Engineer: The target is a DUF6932 family protein from Alphaproteobacteria, with this sequence: MAIPQFNQHGLLPEGVHDCTFLEAQAFLCSNEHRSAIWARLQRFLDWAAAFPRPAAFLIDGSYVTDKPLPNDVDVIVDVTSCSTEQQKQWFAVWAEQHEFAKLTFSVDFYPFAIGLGSDFSAFFQYVRIEEALRRGIAPTVRKGILKVAR

The starting minibinder is: QKEYYREVEDKRFDELIEEISKYLDSFEIPDLEKKKKDFLDKAKKKYEEEKEKNKDQIFDYDLRLPLKMSNEFIAKN

Modelled complex:
Amino acid sequence: MAIPQFNQHGLLPEGVHDCTFLEAQAFLCSNEHRSAIWARLQRFLDWAAAFPRPAAFLIDGSYVTDKPLPNDVDVIVDVTSCSTEQQKQWFAVWAEQHEFAKLTFSVDFYPFAIGLGSDFSAFFQYVRIEEALRRGIAPTVRKGILKVAR
Amino acid sequence: QKEYYREVEDKRFDELIEEISKYLDSFEIPDLEKKKKDFLDKAKKKYEEEKEKNKDQIFDYDLRLPLKMSNEFIAKN
């Protein structure tokens, strides 16, 4: 499934956009800096393979905008499909190693059981007030995010 | 204009806190009702402190902070 182009404000159109790993790579690696960030993300994913397989990884934040020099990648690890024990493992991994991952891979990850009685996908689509001001848009405008199937 | 953006953040925070409360109910945590109340009170206090700290500026709150706090809560319990 193709990822839509950035809109006139440099954001993905509202919605959770399903994509493959290769589609996300082609879309996000628009310059040398962003390609280096992608390479670090790949190492994060290799490292994360040691833990229970999530339903998906969602990518949000400035990396999935037209920002030319993002500093890191914001990753949501969708653990909705994991057993209770597997979810506990993911939360423990986060508690013990999220700073390590941020320093090592430039990935700010956190596990989230999106479908357990609530839906936080809307939250990930909010544009921060500072970003809305910088881009000249209303803060009620929603942005899109990427969902990369595992 | 500062008041408008503050109202947007207040609504976002209130919605997020309500969703976090429902989310935490899905976990098997001993003494959850008391622990959850303490957590939510702490999250609201931190939000209000940040609002006061930025009262003379356009308020731009990191809504990922309450989510990180909820992960810490889940991991500890």
């Amino acid at each position: 499934m193709a990822i839509p182009q950035f809109n006139q404000h440099g954001l993905l159109p509202e919605g959770v956009h399903d994509c493959t790993f290769l589609e996300a790579q082609a879309f996000l690696c628009s310059n040398e800096h962003r390609s280096a960030i992608w390479a670090r993300l790949q190492r994060f994913l290799d490292w994360a393979a040691a833990f229970p397989r999530p339903a998906a990884f969602l990518i949000d934040g400035s990396y999935v905008t037209d920002k030319p020099l993002p500093n890191d990648v914001d990753v949501i690890v969708d653990v909705t499909s994991c057993s209770t024990e597997q979810q506990k493992q993911w939360f423990a991994v986060w508690a013990e190693q999220h700073e390590f991952a941020k320093l090592t891979f430039s990935v700010d990850f956190y596990p989230f059981a999106i479908g357990l009685g609530s839906d936080f996908s809307a939250f990930f689509q909010y544009v921060r007030i500072e970003e809305a001001l910088r881009r000249g848009i209303a803060p009620t405008v929603r942005k899109g995010i990427l969902k990369v199937a595992r | 204009q500062k008041e408008y953006y503050r109202e947007v953040e207040d609504k976002r925070f209130d919605e997020l806190i309500e969703e976090i409360s429902k989310y935490l109910d899905s976990f098997e945590i001993p003494d959850l009702e008391k622990k959850k109340k303490d957590f939510l009170d702490k999250a609201k206090k931190k939000y209000e402190e940040e609002k006061e700290k930025n009262k003379d500026q356009i308020f731009d709150y990191d809504l990922r902070l309450p989510l990180k706090m909820s992960n810490e809560f889940i991991a500890k319990n």

Analyst: All structures and binding effects here are computed predictions, with no experimental measurement behind them.

Engineer: The first step mutates the binder with Y5W, F59M, R64I and K68M. What happens?

Analyst: It is a predicted loss, so the starting design remains the template. In the binder's helix 3, R64 and K68 give up their salt bridges, to the target's D60 and D74 and to its D108 respectively. Their greasy replacements still touch target aromatics but cannot pair with acids, which may be the cost. W5 covers the same target residues as Y5, and loop position 59 loses only a faint contact.

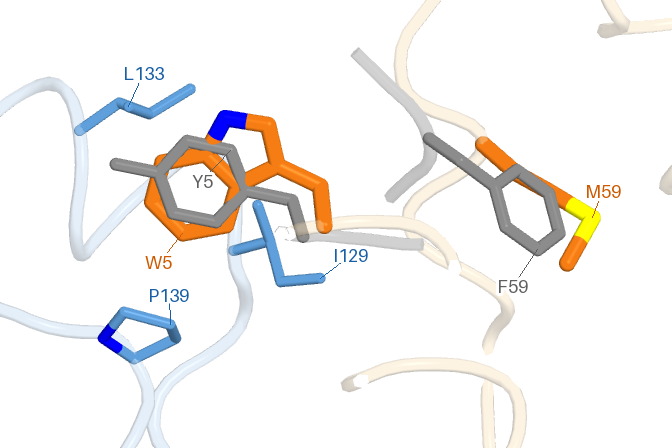
Y5W and F59M near target I129, L133 and P139, with old side chains gray, new ones orange and target residues blue. Here and below, any dashes link polar atoms that lie close in one sampled model; some don't hold up in repeat predictions, and the text doesn't count them.

Engineer: What about E9K, R12V, I20D and F27L?

Analyst: The predicted loss is large. In helix 1, R12 hydrogen-bonds to the backbone of target V127 and P139, which valine's side chain cannot do. D20 puts a charge where isoleucine lay against target F120, and loop residue 27 loses the target's F91. K9 still meets target I129. Any of the first three changes could plausibly hurt.

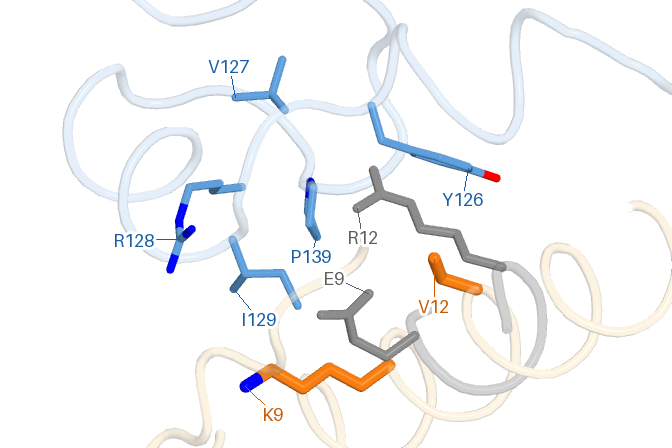
R12V and E9K with target Y126, V127, R128, I129 and P139.

Engineer: And I74L alone?

Analyst: This design is predicted to bind more tightly and becomes the template. Both side chains rest on target F91 from helix 3. Elsewhere, binder E19 gains a hydrogen bond to target S118, and binder N71 leaves F91. Leucine's different branching may suit the ring better, though the contacts do not settle it.

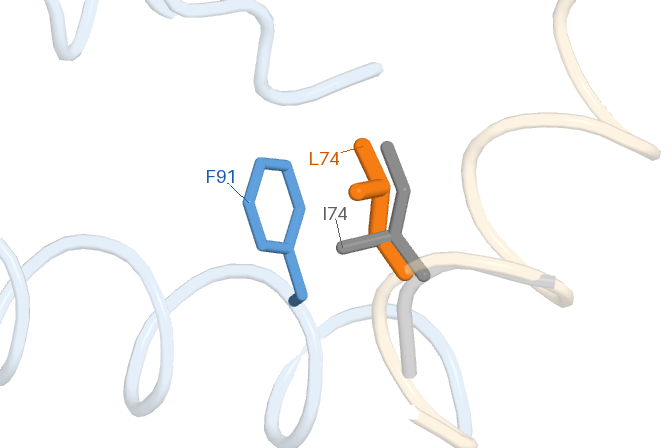
I74L beside target F91.

Engineer: Next come I20M, Y23F, Y61D and E72Y.

Analyst: Together they give a large predicted loss. Without its hydroxyl, binder residue 23 loses the hydrogen bond to the target's A113 backbone, along with contact with F112. The salt bridge from binder K68 to target D108 also goes. M20 keeps target F120, and position 61 remains marginal. Y72 adds target A95 and a hydrogen bond to H98, without rescuing the combination.

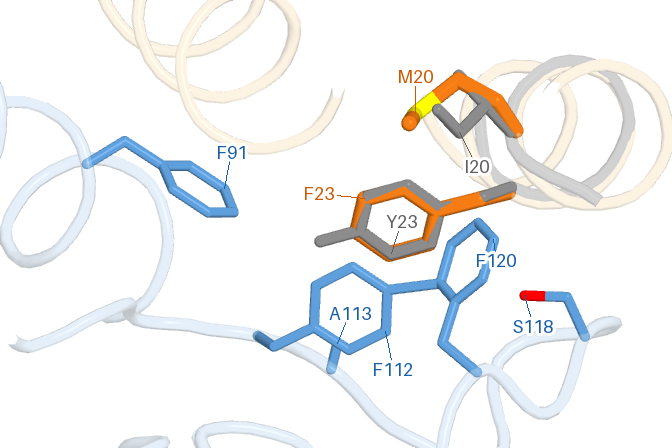
Y23F and I20M with target F91, F112, A113, S118 and F120.

Engineer: How do E9L, D62G, L74M and A75R fare?

Analyst: The binder is predicted to bind much more weakly. Loop residue 62 loses the target's R128, and glycine may loosen that loop. M74 and R75 both touch target F91, but binder F27 no longer does, so the longer side chains may disturb the fit around that ring. L9 keeps target I129.

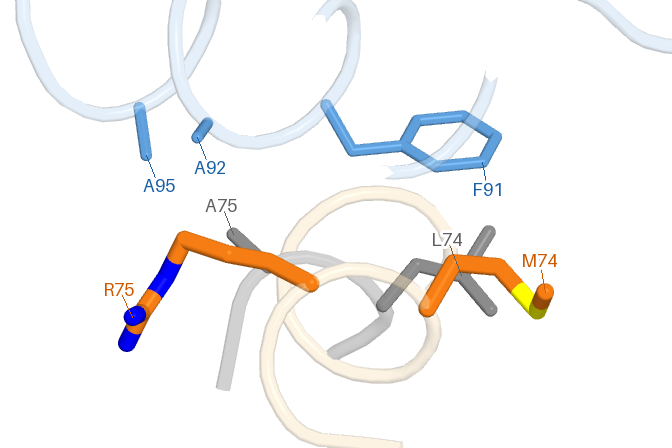
A75R and L74M near target F91, A92 and A95.

Engineer: What do Y4Q, L16R, E19Q and I20L do?

Analyst: Predicted binding is about the same, and the template stays. Along helix 1, Q4 lets go of target P139. Positions 16, 19 and 20 all leave target F120 and lie against F123, where R16 also hydrogen-bonds to the backbone. That new bond may offset the lost packing.

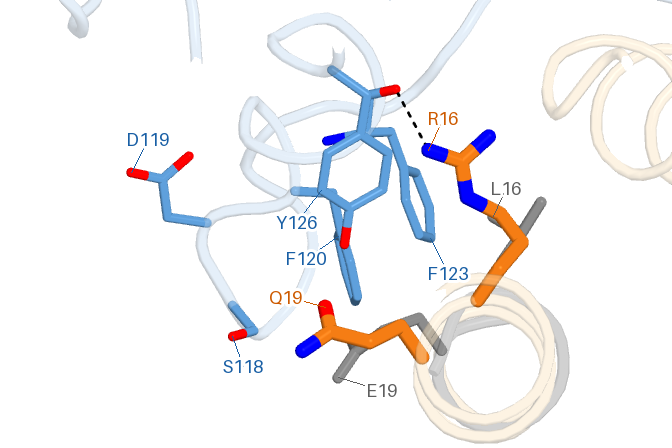
E19Q and L16R with target S118, D119, F120, F123 and Y126.

Engineer: What about E28D?

Analyst: There is essentially no predicted change, so it is not kept. The acid gets shorter at a binder loop position that has no lasting contact with the target in either form.

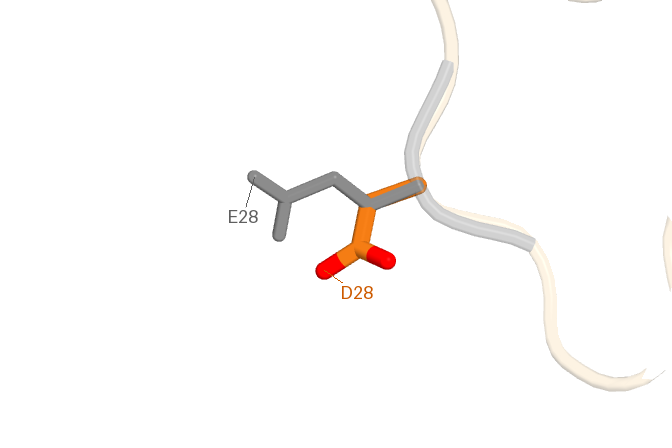
E28D, with no target residue close enough to draw.

Engineer: And E19A by itself?

Analyst: It is neutral in the prediction, and the template keeps E19. Alanine gives up the hydrogen bond to target S118, but still touches F120 and adds F123. The glutamate's bond therefore seems dispensable beside these aromatic rings.

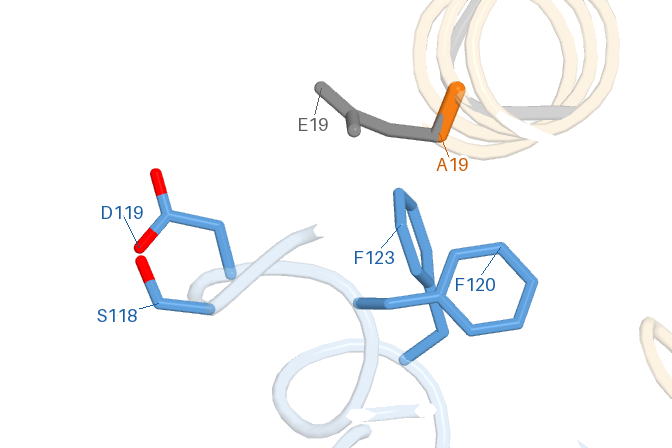
E19A with target S118, D119, F120 and F123.

Engineer: Now take R12Q, E19M, D62P and K68L.

Analyst: That set is predicted to bind more weakly. Q12 stays on target Y126 but loses the backbone bonds to V127 and P139, perhaps for lack of reach. L68 keeps target W94 and Y110 without the salt bridge to D108, and P62 only grazes target R128. M19 spreads onto target F123, but the lost polar contacts may matter more.

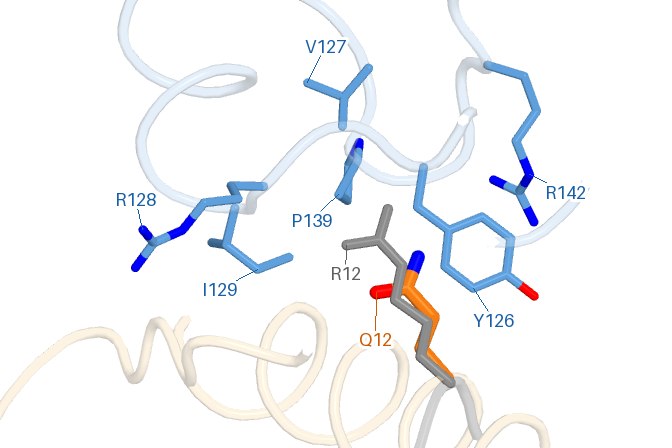
R12Q with target Y126, V127, R128, I129, P139 and R142.

Engineer: What follows from R12A, E19Q, Y23H and N71H?

Analyst: A predicted loss. H23 preserves the bond to the target's A113 backbone, while Q19 and H71 make new backbone bonds to target D119 and P111. However, A12 lacks arginine's backbone bonds, and binder K68 loses its salt bridge to target D108. Those losses are plausible causes, though neither is isolated.

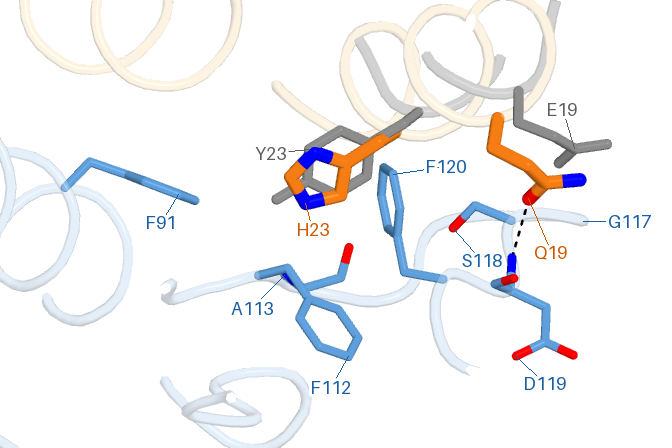
Y23H and E19Q with target F91, F112, A113, G117, S118, D119 and F120.

Engineer: How about V8I, E19A, S26N and N71L?

Analyst: These give a predicted gain, and all four enter the template. Where N71 touched only target W94, leucine also reaches F91, Y110, P111 and F112. A hydrophobic side chain suits that aromatic pocket, making it a likely contributor, though it is not tested alone. I8 keeps target P139 but leaves I129, and N26 preserves serine's bond to the target's L116 backbone. A19, neutral earlier, now bonds to target S118 through its own backbone.

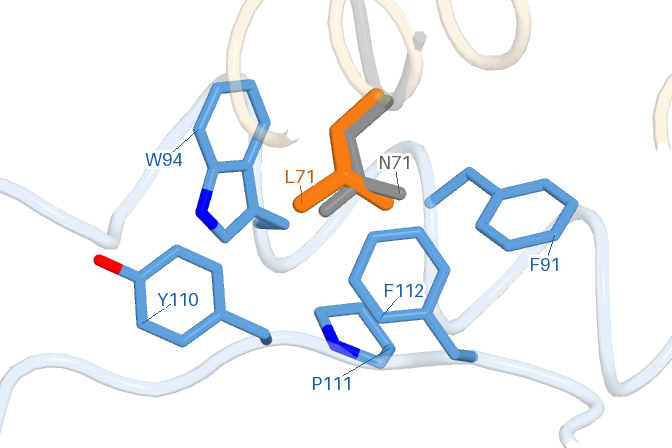
N71L among target F91, W94, Y110, P111 and F112.

Engineer: What does L67M do?

Analyst: Predicted binding holds level, so leucine stays. From helix 3, methionine keeps target F112 and F124 and trades F120 for F123. This phenylalanine cluster seems to accept either hydrophobic shape.

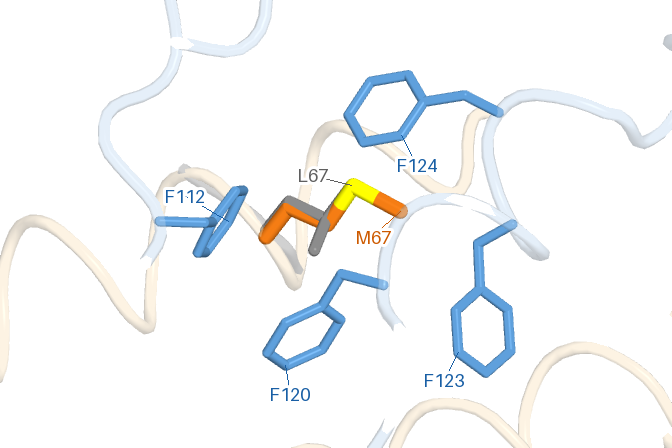
L67M with target F112, F120, F123 and F124.

Engineer: Next are R12H, E15W, I58Q and Y61H.

Analyst: The result is weaker predicted binding. H12 lacks the backbone bonds to target V127 and P139. W15 lies on target A122 and F123 but gives up glutamate's hydrogen bond to Y126. In the binder's loop, Q58 loses the hydrophobic contact with target L133, D60 loses its bond to the target's I129 backbone, and position 61 stays peripheral. The grip on this stretch of the target appears to loosen from both sides.

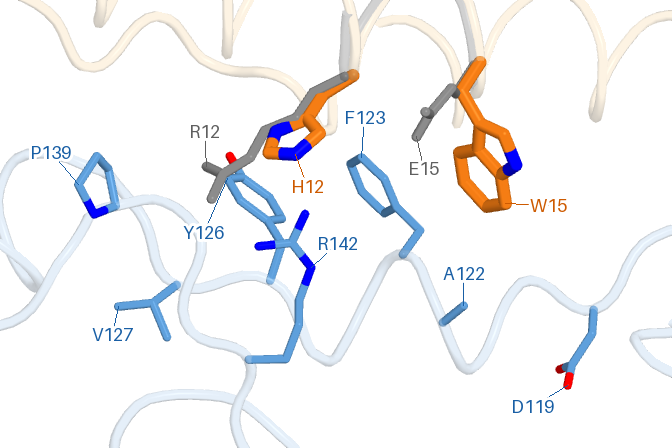
R12H and E15W with target D119, A122, F123, Y126, V127, P139 and R142.

Engineer: And L16I, Y23Q, D62L and E72K?

Analyst: They amount to a predicted loss. Q23 retains only target F120, losing F112, L116 and A113 with its backbone bond, so glutamine seems a poor stand-in for the ring. L62 cannot form aspartate's salt bridge to target R128. I16 slips off F120, while K72 still rests on target W94.

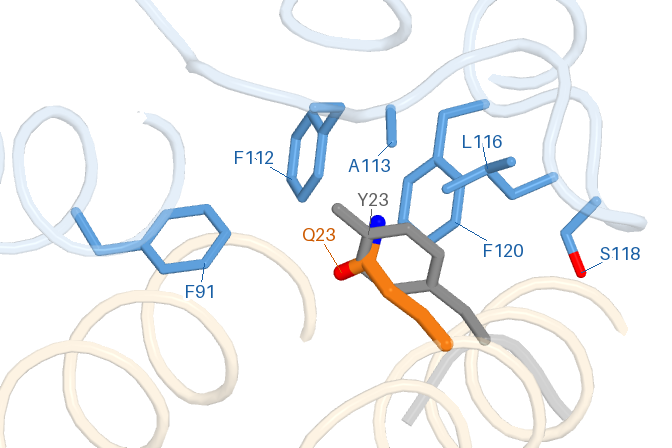
Y23Q with target F91, F112, A113, L116, S118 and F120.

Engineer: What about Q57K?

Analyst: The prediction hardly moves, and the template is unchanged. The added positive charge sits in a binder loop, where neither side chain steadily meets the target.

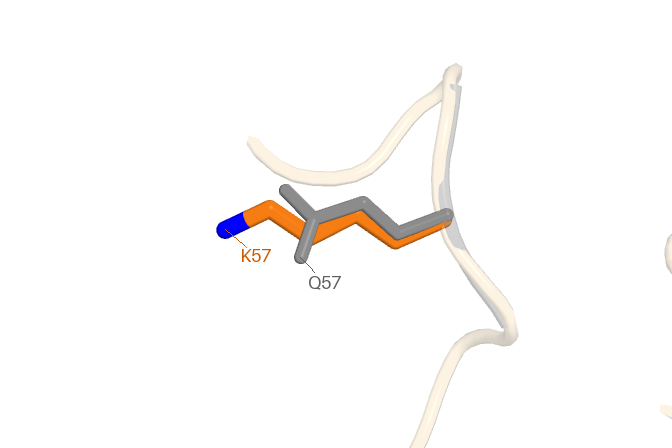
Q57K, with no target residue near enough to show.

Engineer: And E7K?

Analyst: No real change is predicted, so it is not adopted. This helix 1 position does not engage the target with either charge, which probably explains why the reversal is tolerated.

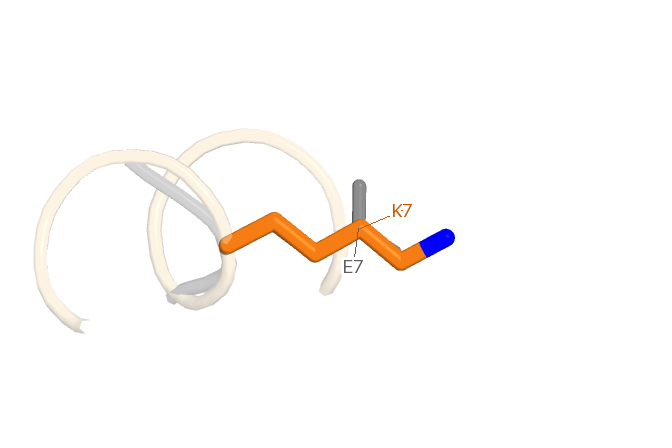
E7K, with no target residue within drawing range.

Engineer: Which design is best overall?

Analyst: The one carrying V8I, E19A, S26N, N71L and I74L. It shows a large predicted gain over the start, with a confidently modelled interface. Its sequence is: QKEYYREIEDKRFDELIEAISKYLDNFEIPDLEKKKKDFLDKAKKKYEEEKEKNKDQIFDYDLRLPLKMSLEFLAKN

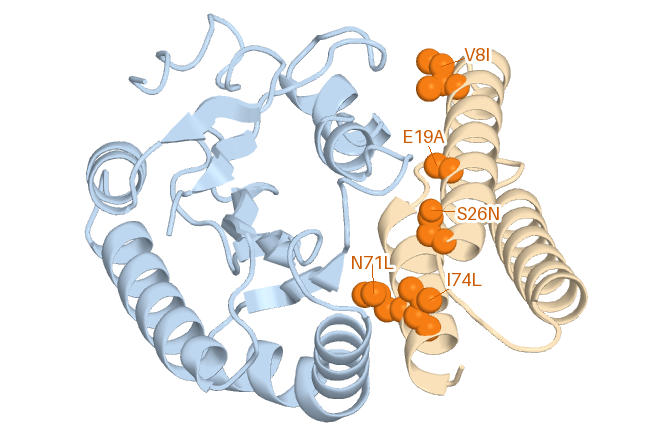
The final complex, with the target pale blue, the binder pale orange and side chains that differ from the start as orange spheres.

Engineer: What does this target want from a binder?

Analyst: The predictions favor hydrophobic side chains against its aromatic surface. Binder L71 fills the pocket around target F91, W94, Y110 and F112, while L74, the only gain isolated to one mutation, joins F27 and A75 on F91. Binder L16, I20 and L67 cover the patch around target F120, and Y5 and I58 cover L133. Methionine also serves at binder position 67, and alanine suffices at 19.

They also favor specific polar partners: binder R12 for the target's V127 and P139 backbone, E15 for Y126, D60 and D62 for R128, R64 for D74, and K68 for D108. Binder position 23 seems to want a ring that can also hydrogen-bond to the target's A113 backbone.

Avoid shortening R12, stripping the charge from binder positions 62, 64 or 68, or putting an acid at 20. Every such design is predicted to bind more weakly, although each carries other mutations too. Extra packing elsewhere does not make up the difference in these models, and the mutations at binder positions 7, 28 and 57, clear of the interface, bring no predicted benefit.